Engineer: The target is the probable GTP-binding protein EngB from Fannyhessea vaginae: MNENKGISMAIQYEQAHFEAAYGTAQQLPASTTPEIIFCGRSNVGKSSLINKLLKRKALARTSSQPGKTANINFFNVDGIRFVDLPGYGFAKVSKAERERWSSLISGYFEDNRSFNLVICLIDIRIDAQQLDKDMLTYVIHEELPYVVAFTKADKLTHSKALAARTKLCKALEVPQDKTIITSAETGEGMADLRRCIEEHALS

The starting nanobody is: QVQLVESGGGLVQVGGSLRLSCVVSGSFDDNASYGWYRQAPGKRREMVADILLEVLKIYAGSVKGRFTISRDNAKKTSYLQMNNVKPEDTGVYYCRLTDDDEYWGQGTQVTVSS

Modelled complex:
């Protein structure tokens, strides 16, 4: 039947709610439902993108204070978990906090989880960074479904955004058809991201 | 100036174990990726194991379950534990460090004898 008759067919994003935050891998819940994973460098605009995707203003909170404990945040919409990983590459923290972060991240990815889609956020304005290359290398090597969201496109002209994507895809060694140019400010790319999420969460 | 020195190579019997070490000196980013690569005679250098984002480990399919990469940040050292070695593991093993630049060690020979 016709999905365009005003009936939400898959995901009612605006009904998303915070489920829980976890500071250690031992605390992670069993992975019994689809999981959509968000990763990226600190300050890439991940919280803003998640809020825009979920049609919410402040559900995901902007990462913030130096020294504040970085957790994995789970949001839930229609039984689908949106998993907000703590950003990598942030300012130096204590040895204990870095070890906790390391164990949390490795524990998440080594756990038996659904891994329906990994959304790798990369700021379109910044030259390719080794930490982003590392994350993509891991995701591709482990054969996890993924898409790259190039963020903050509203800061560039259309022609500069296209050129930046071409340069970034070459440096990061990812196909352009695995990428989406996005802006949380304008909403560019959100419909494409939602379609990608639905294809991986509902199949 | 970053320098990488491998050690621990040598002769090992099929089914045996060997531990390689790579000590890194100089100034580099704490976020650097450590890796181990190998090259058999007449073949190109191939990845054996990498630690990505400080914590995420990947392995070549041919060594998965037998080899383990690890690191000790205080000692600036990467390790490759080689268990249940096979003749095809014979080659020169190179330590790799990557931050914004890529650095390689001189290599250490591993020879698996039957």
């Amino acid at each position: 039947m016709n999905e365009n008759k005003g009936i939400s067919m898959a995901i009612q994003y605006e009904q998303a709610h915070f489920e829980a935050a976890y500071g250690t891998a031992q605390q992670l819940p069993a992975s019994t439902t689809p999981e959509i994973i968000f990763c990226g460098r600190s300050n890439v605009g991940k919280s803003s993108l998640i809020n825009k995707l979920l049609k919410r203003k402040a559900l995901a909170r902007t990462s913030s204070q130096p020294g504040k404990t970085a957790n994995i945040n789970f949001f839930n919409v229609d039984g689908i978990r949106f998993v907000d990983l703590p950003g990598y590459g942030f300012a130096k923290v204590s040895k204990a906090e870095r070890e906790r972060w390391s164990s949390l991240i490795s524990g998440y990815f080594e756990d038996n989880r659904s891994f329906n889609l990994v959304i790798c956020l990369i700021d379109i304005r910044i030259d390719a960074q080794q930490l982003d290359k590392d994350m993509l290398t891991y995701v591709i090597h482990e054969e996890l479904p993924y898409v790259v969201a190039f963020t903050k496109a509203d800061k560039l002209t259309h022609s500069k955004a296209l050129a930046a994507r071409t340069k970034l895809c070459k440096a990061l060694e990812v196909p352009q058809d695995k990428t989406i140019i996005t802006s949380a400010e304008t909403g560019e790319g959100m419909a494409d991201l939602r379609r990608c999420i639905e294809e991986h969460a509902l199949s | 100036q970053v320098q990488l020195v491998e050690s621990g190579g040598g002769l090992v019997q099929v089914g045996g174990s060997l531990r390689l070490s790579c000590v890194v000196s100089g100034s580099f980013d704490d976020n650097a990726s450590y890796g181990w690569y190998r090259q058999a005679p007449g073949k190109r250098r191939e990845m054996v194991a990498d630690i990505l984002l400080e914590v995420l480990k990947i392995y070549a399919g041919s060594v998965k379950g037998r080899f383990t990469i690890s690191r000790d940040n205080a000692k600036k050292t990467s390790y490759l534990q080689m268990n249940n070695v096979k003749p095809e593991d014979t080659g020169v093993y190179y330590c790799r460090l990557t931050d914004d630049d890529e650095y390689w060690g001189q290599g250490t020979q591993v020879t698996v004898s039957s």

Analyst: All structures and outcomes here are computed, not measured, and real binding may differ.

Engineer: Numbering each chain sequentially, the first design swaps binder Ser33 to Gly and Leu52 to Ala. Ser33, in CDR1, hydrogen bonds to target Asp134, while Leu52, in CDR2, rests against target Asp134, Thr137 and Tyr138. What happens?

Analyst: Predicted binding is much weaker. Gly33 makes no steady contact, and Ala52 reaches only Asp134. The lost hydrogen bond, the reduced packing or both could be responsible.

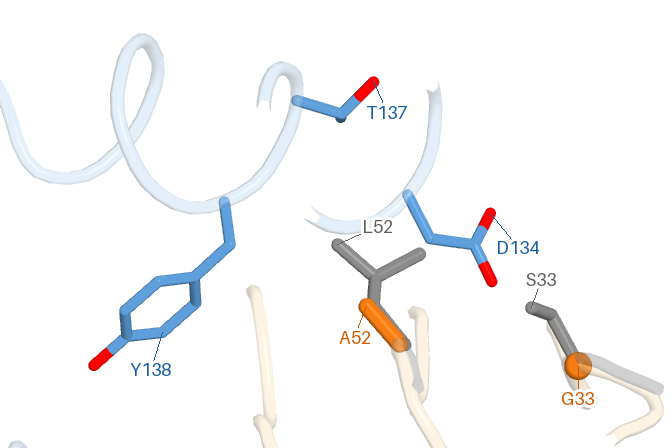
Binder Ser33 to Gly and Leu52 to Ala, with old side chains gray, new ones orange, and target Asp134, Thr137 and Tyr138 blue. In every panel, a dashed line is a polar contact in that particular model; the description keeps to bonds found in a majority of the models.

Engineer: Back on the starting design, what about Glu54 to Tyr in CDR2? The glutamate forms a salt bridge with target Arg98.

Analyst: Predicted binding is stronger, making this the incumbent. Tyr54 lies against target Arg98 and Ser102, and binder Leu56 gains target Ser106. The added packing seems to outweigh the salt bridge.

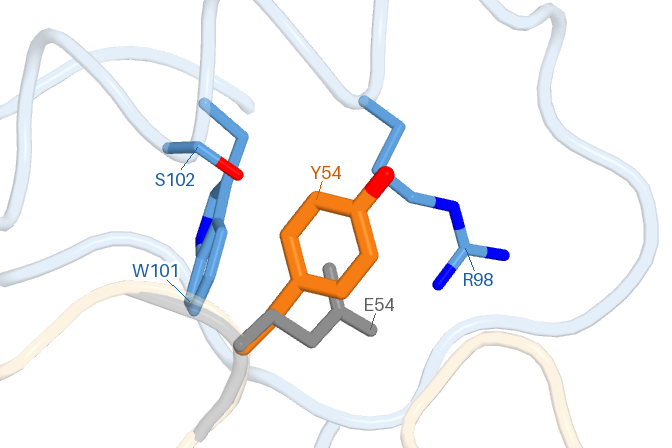
Binder Glu54 to Tyr beside target Arg98, Trp101 and Ser102.

Engineer: Next in CDR2 come Leu56 to Asn and Ile58 to Pro. Leu56 touches target Ile105, Ser106, Phe109 and Tyr138, and Ile58 touches Tyr138 and His141.

Analyst: The pair gives far weaker predicted binding. The binder cannot be placed reliably, so the new contacts are unknown. A polar amide may suit that greasy patch poorly, and proline may distort the backbone.

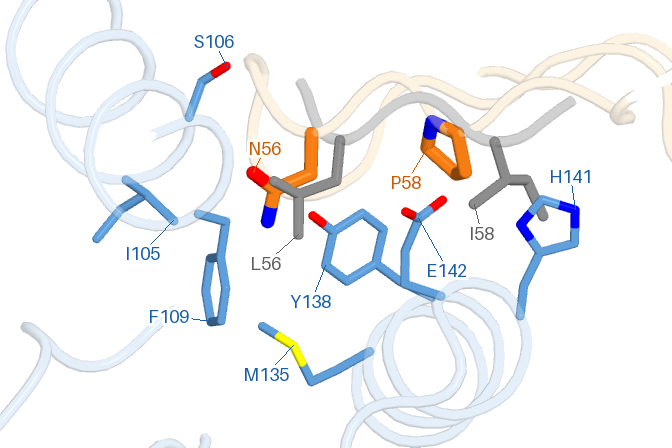
Binder Leu56 to Asn and Ile58 to Pro near target Ile105, Phe109, Tyr138 and His141.

Engineer: And Leu52 to Tyr alone, where the leucine meets target Asp134, Thr137 and Tyr138?

Analyst: Binding is predicted to be much weaker. Tyr52 keeps Asp134 and Thr137 but loses Tyr138. Binder Leu53 loses its backbone hydrogen bond to Asp134, and binder Leu56 trades target Ser106 for Met135. The ring probably fits badly and unsettles its neighbours.

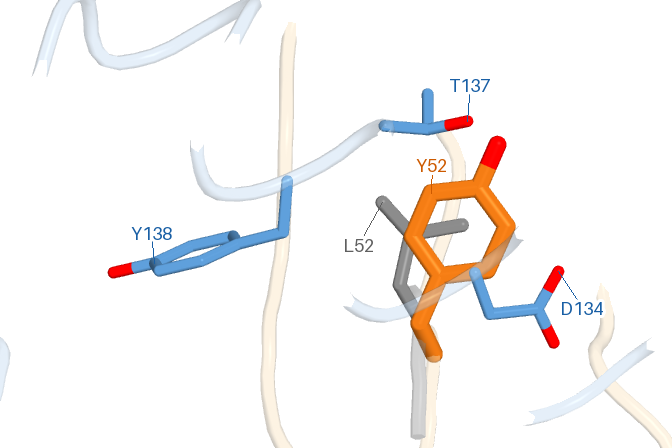
Binder Leu52 to Tyr beside target Asp134, Thr137 and Tyr138.

Engineer: How about Tyr54 to Phe with Val55 to Ala? In the incumbent, Tyr54 contacts target Arg98 and Ser102, and Val55 contacts Ser102 and Ser106.

Analyst: Predicted binding is weaker. Phe54 settles among target Tyr88, Trp101, Ser102, Ile105 and Met135, but Ala55 has no lasting contact and binder Leu56 loses Ile105. The ring's gains may not repay the packing lost beside it.

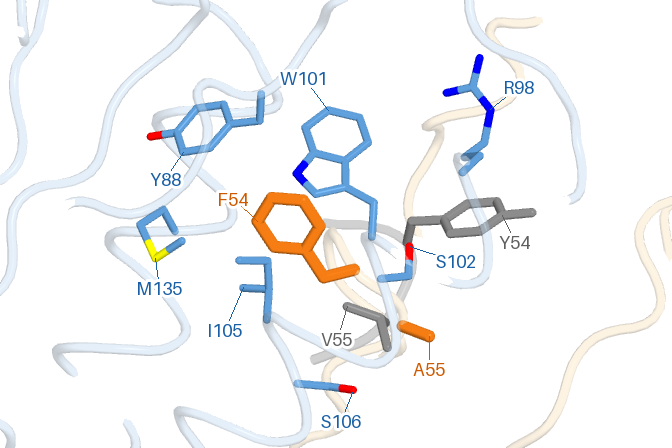
Binder Tyr54 to Phe and Val55 to Ala near target Tyr88, Arg98, Trp101, Ser102 and Ser106.

Engineer: Now take Leu56 to Tyr and Asp99 to Thr. Leu56 sits against target Ile105, Ser106, Phe109 and Tyr138, while Asp99, in CDR3, only grazes target Gln130.

Analyst: Modelled binding comes out much weaker. Tyr56 exchanges Ser106 for target Met135, and Thr99 still grazes Gln130. Binder Asn31 and Val55 gain target Leu131 and Trp101, respectively. These contacts don't explain the drop, though tyrosine may be too bulky here.

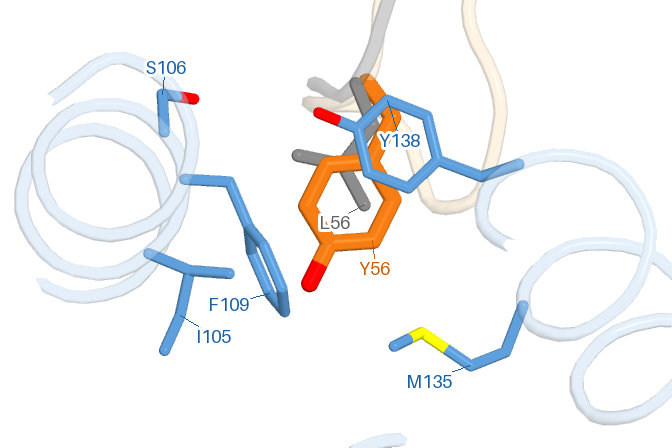
Binder Leu56 to Tyr among target Ile105, Ser106, Phe109, Met135 and Tyr138.

Engineer: What of Leu53 to Val with Leu56 to Ser? Leu53 touches target Tyr88, Leu131, Asp134 and Met135, with a backbone hydrogen bond to Asp134. Leu56 occupies the same patch around target Phe109.

Analyst: Predicted binding is far weaker, and the binder shifts position. Val53 makes a backbone hydrogen bond to target Ser102, while Ser56 touches target Ser106 and Tyr138 and hydrogen bonds to Glu110. Binder Tyr54 and Val55 also find new partners. This suggests that one or both leucines anchor the loop.

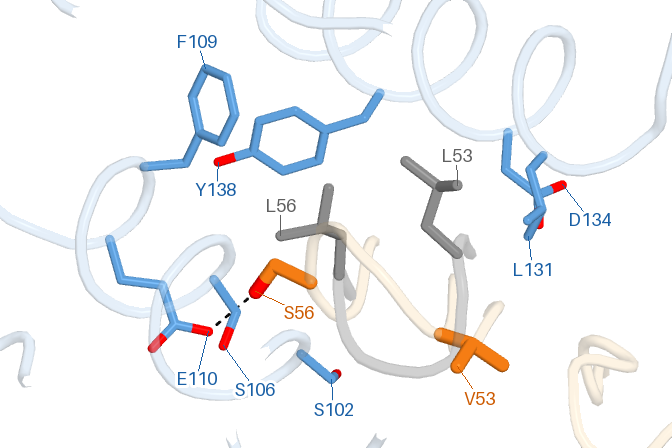
Binder Leu53 to Val and Leu56 to Ser near target Ser102, Glu110, Asp134 and Tyr138.

Engineer: Tyr59, in CDR2, has a backbone hydrogen bond to target His141. What does Tyr59 to Gly do?

Analyst: It makes predicted binding weaker. The hydrogen bond survives, so the contacts offer no explanation. Glycine might leave this stretch too flexible.

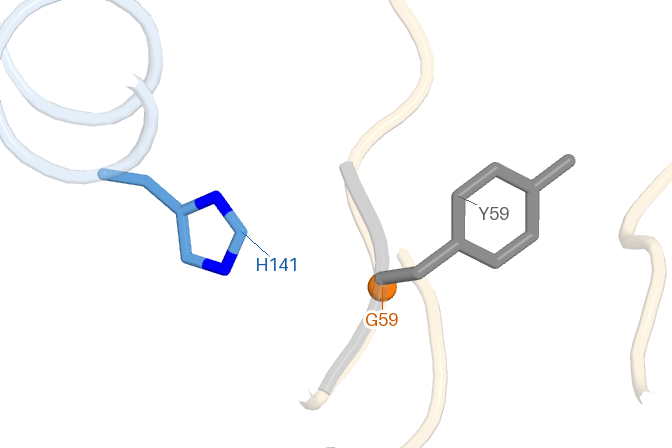
Binder Tyr59 to Gly beside target His141.

Engineer: Next are Asn31 to Phe in CDR1 and Tyr54 to Gly. Asn31 hydrogen bonds to target Arg98, and Tyr54 leans on target Arg98 and Ser102.

Analyst: Predicted binding is stronger, and both swaps enter the incumbent. Phe31 nestles among target Tyr88, Gly89, Phe90, Trp101 and Leu131, while Gly54 has no steady contact. Binder Asp30 gains a backbone hydrogen bond to Arg98, as binder Leu53 loses its own to target Asp134. Binder Val55 and Leu56 add target Trp101 and Met135, respectively. Filling the aromatic pocket plausibly helps, and glycine may make room, but their effects can't be separated.

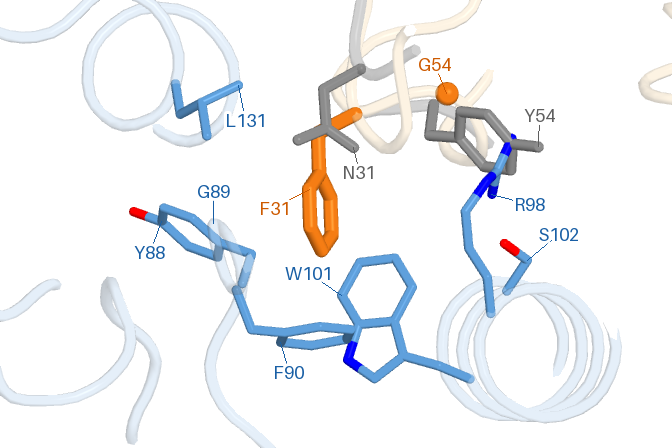
Binder Asn31 to Phe and Tyr54 to Gly near target Tyr88, Phe90, Arg98, Trp101 and Leu131.

Engineer: From there, what about Phe28 to Glu and Asp30 to Ser in CDR1? Phe28 has no regular target partner, and Asp30 lies against Arg98 with that backbone bond.

Analyst: Predicted binding is about the same, so the incumbent stays. Glu28 finds no steady partner either. Ser30 keeps the Arg98 contacts and adds a hydrogen bond there, so a negative charge seems dispensable at position 30.

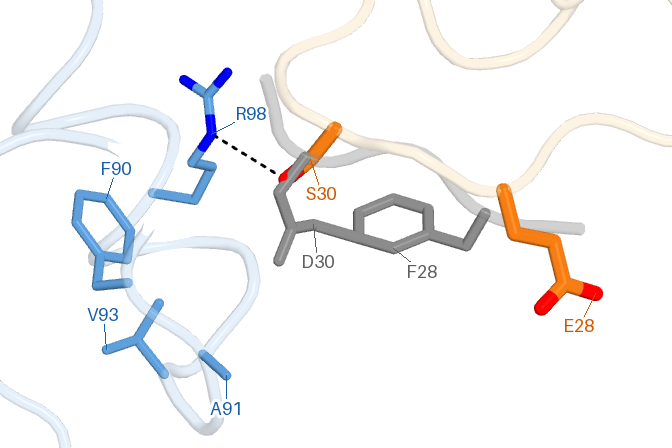
Binder Phe28 to Glu and Asp30 to Ser, with target Phe90, Ala91, Val93 and Arg98.

Engineer: And Ser33 to Asn with Leu52 to Ile? Ser33 hydrogen bonds to target Asp134, and Leu52 covers target Asp134, Thr137 and Tyr138.

Analyst: Much weaker binding is predicted. Asn33 still bonds to Asp134, but Ile52 holds only Tyr138. Binder Phe31 loses target Tyr88 and Gly89, and binder Asp30 loses its bond to target Arg98. A new salt bridge from binder Lys64 to target Glu142 doesn't compensate. Both swaps keep similar chemistry, so shape probably matters here.

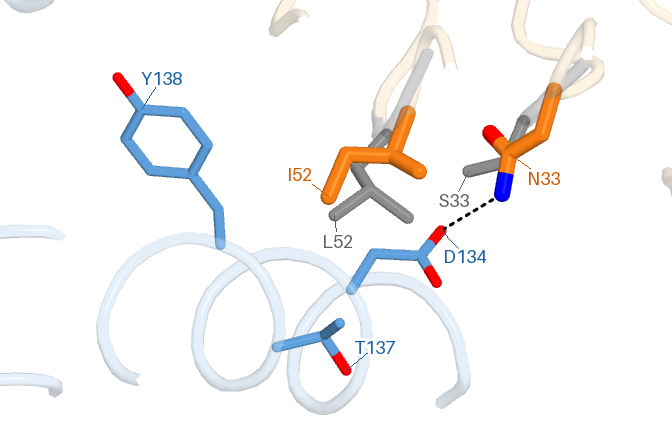
Binder Ser33 to Asn and Leu52 to Ile beside target Asp134, Thr137 and Tyr138.

Engineer: In CDR3, neither Asp100 nor Asp101 touches the target consistently. What comes of Asp100 to Glu and Asp101 to Gly?

Analyst: Predicted binding is stronger, and this becomes the incumbent. Neither new residue touches the target consistently, so contacts don't account for the gain. Reduced negative charge or altered loop flexibility might contribute.

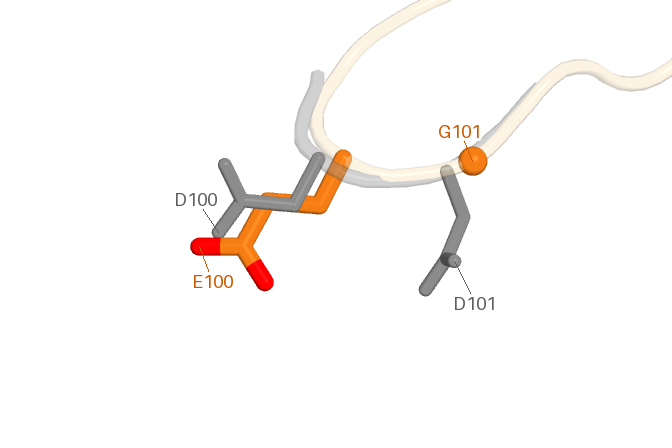
Binder Asp100 to Glu and Asp101 to Gly, with no target residue near enough to draw.

Engineer: Consider Phe31 to Leu and Leu56 to Gln. Phe31 now contacts target Tyr88, Gly89, Phe90, Arg98, Trp101 and Leu131. Leu56 contacts target Ile105, Phe109, Met135 and Tyr138.

Analyst: That design has far weaker predicted binding. Leu31 reaches only Leu131, Gln56 meets target Ser106 and Tyr138, and binder Asp30 loses its backbone bond to Arg98. Both sites give up hydrophobic packing, which is the likely cost.

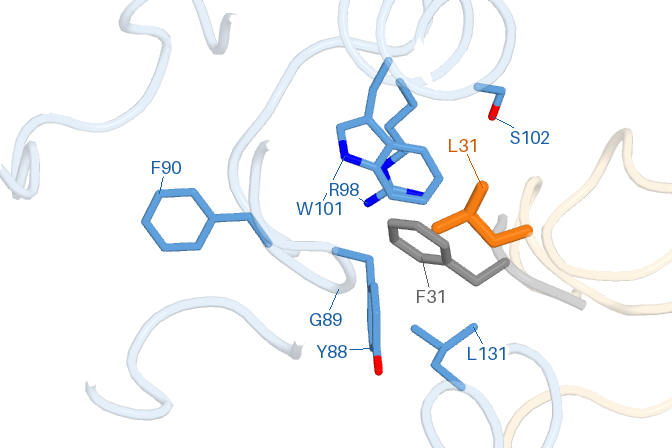
Binder Phe31 to Leu near target Tyr88, Phe90, Trp101 and Leu131.

Engineer: What about Ile58 to Met and Asp99 to Tyr? Ile58 rests on target Tyr138 and His141, and Asp99 just brushes target Gln130.

Analyst: Binding is expected to be weaker. Met58 keeps those partners and adds target Thr137, binder Met47 reaches His141, and Tyr99 has no stable contact. The contacts give no clear cause, though a flexible methionine may cost more to hold in place.

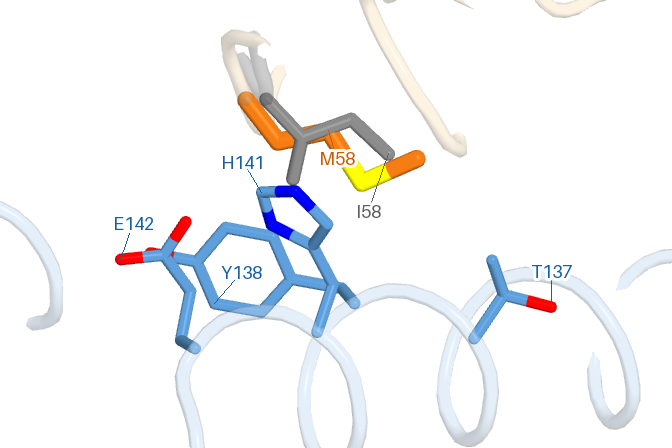
Binder Ile58 to Met beside target Thr137, Tyr138, His141 and Glu142.

Engineer: And Phe31 to Arg by itself, replacing the ring in the pocket around target Tyr88, Phe90 and Trp101?

Analyst: Predicted binding is weaker. Arg31 touches target Gly89 and hydrogen bonds to the Phe90 backbone, but sits near the likewise positive target Arg98. Binder Asp30 also loses its bond to Arg98. Lost aromatic packing and charge repulsion probably both count.

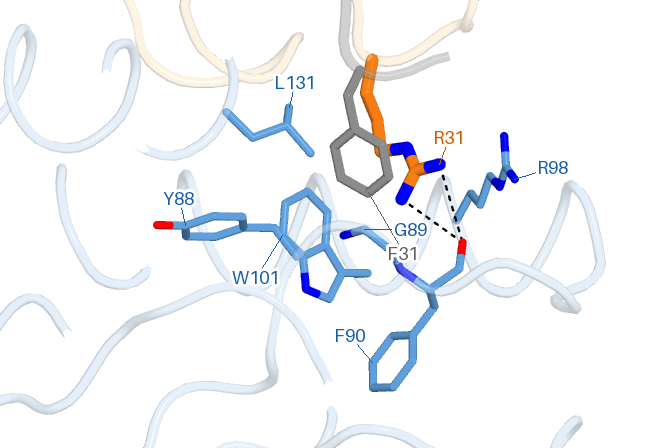
Binder Phe31 to Arg near target Tyr88, Gly89, Phe90, Arg98 and Trp101.

Engineer: Then take Asp30 to Gln and Ile58 to Tyr. Asp30 has its backbone bond to target Arg98, and Ile58 meets target Tyr138 and His141.

Analyst: Computed binding is much weaker. Gln30 keeps that bond and adds another to the backbone of target Phe90. Tyr58 exchanges Tyr138 for target Thr137. Binder Val55 moves from target Ser106 to Ile105, which binder Leu56 loses. The larger ring may disturb how CDR2 sits, though Gln30 could share the blame.

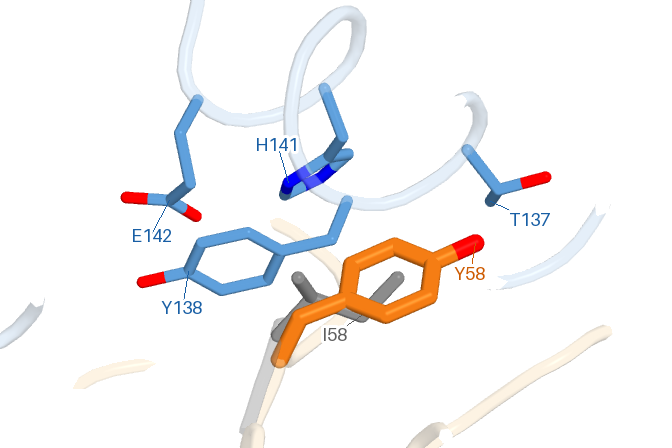
Binder Ile58 to Tyr beside target Thr137, Tyr138, His141 and Glu142.

Engineer: What does Tyr59 to Pro do, given the tyrosine's backbone hydrogen bond to target His141?

Analyst: Predicted binding becomes far weaker. The bond remains, leaving the drop unexplained by contacts. Since glycine also loses ground here, tyrosine may support the binder's local structure, with proline adding strain.

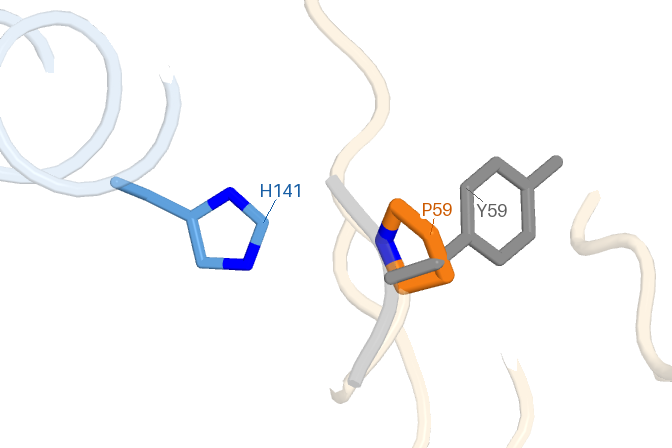
Binder Tyr59 to Pro beside target His141.

Engineer: Which design is best overall?

Analyst: The incumbent, carrying Asn31 to Phe, Glu54 to Gly, Asp100 to Glu and Asp101 to Gly. Its predicted binding is far stronger than the starting design's, and its interface is modelled with confidence.

Its sequence is: QVQLVESGGGLVQVGGSLRLSCVVSGSFDDFASYGWYRQAPGKRREMVADILLGVLKIYAGSVKGRFTISRDNAKKTSYLQMNNVKPEDTGVYYCRLTDEGEYWGQGTQVTVSS

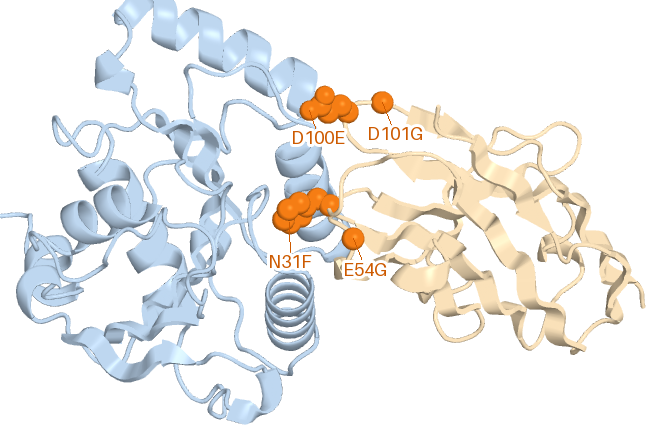
The whole final complex, with the target pale blue, the binder pale orange and side chains that differ from the start as orange spheres.

Engineer: So what does this target want from a binder?

Analyst: The predictions favor closely fitted hydrophobic packing from CDR1 and CDR2. Binder position 31 suits an aromatic ring, set among target Tyr88, Phe90, Trp101 and Leu131. Binder Leu52, Leu53, Val55, Leu56 and Ile58 lay branched aliphatic side chains across the target helices bearing Ile105, Phe109, Met135 and Tyr138. Around that core, the predictions favor a small hydrogen bonding residue at 33, serine facing target Asp134, and tyrosine at 59, with its backbone bonded to target His141. Position 54 can do without a side chain alongside Phe31, and CDR3 does better with Glu100 and Gly101 together, for unclear reasons.

They argue against positive charge at 31 near target Arg98, tyrosine at 52, and glycine or proline at 59. Designs that shrink the aliphatic core, make 56 polar, or put tyrosine at 56 or 58 also fare worse, though that evidence comes from paired swaps.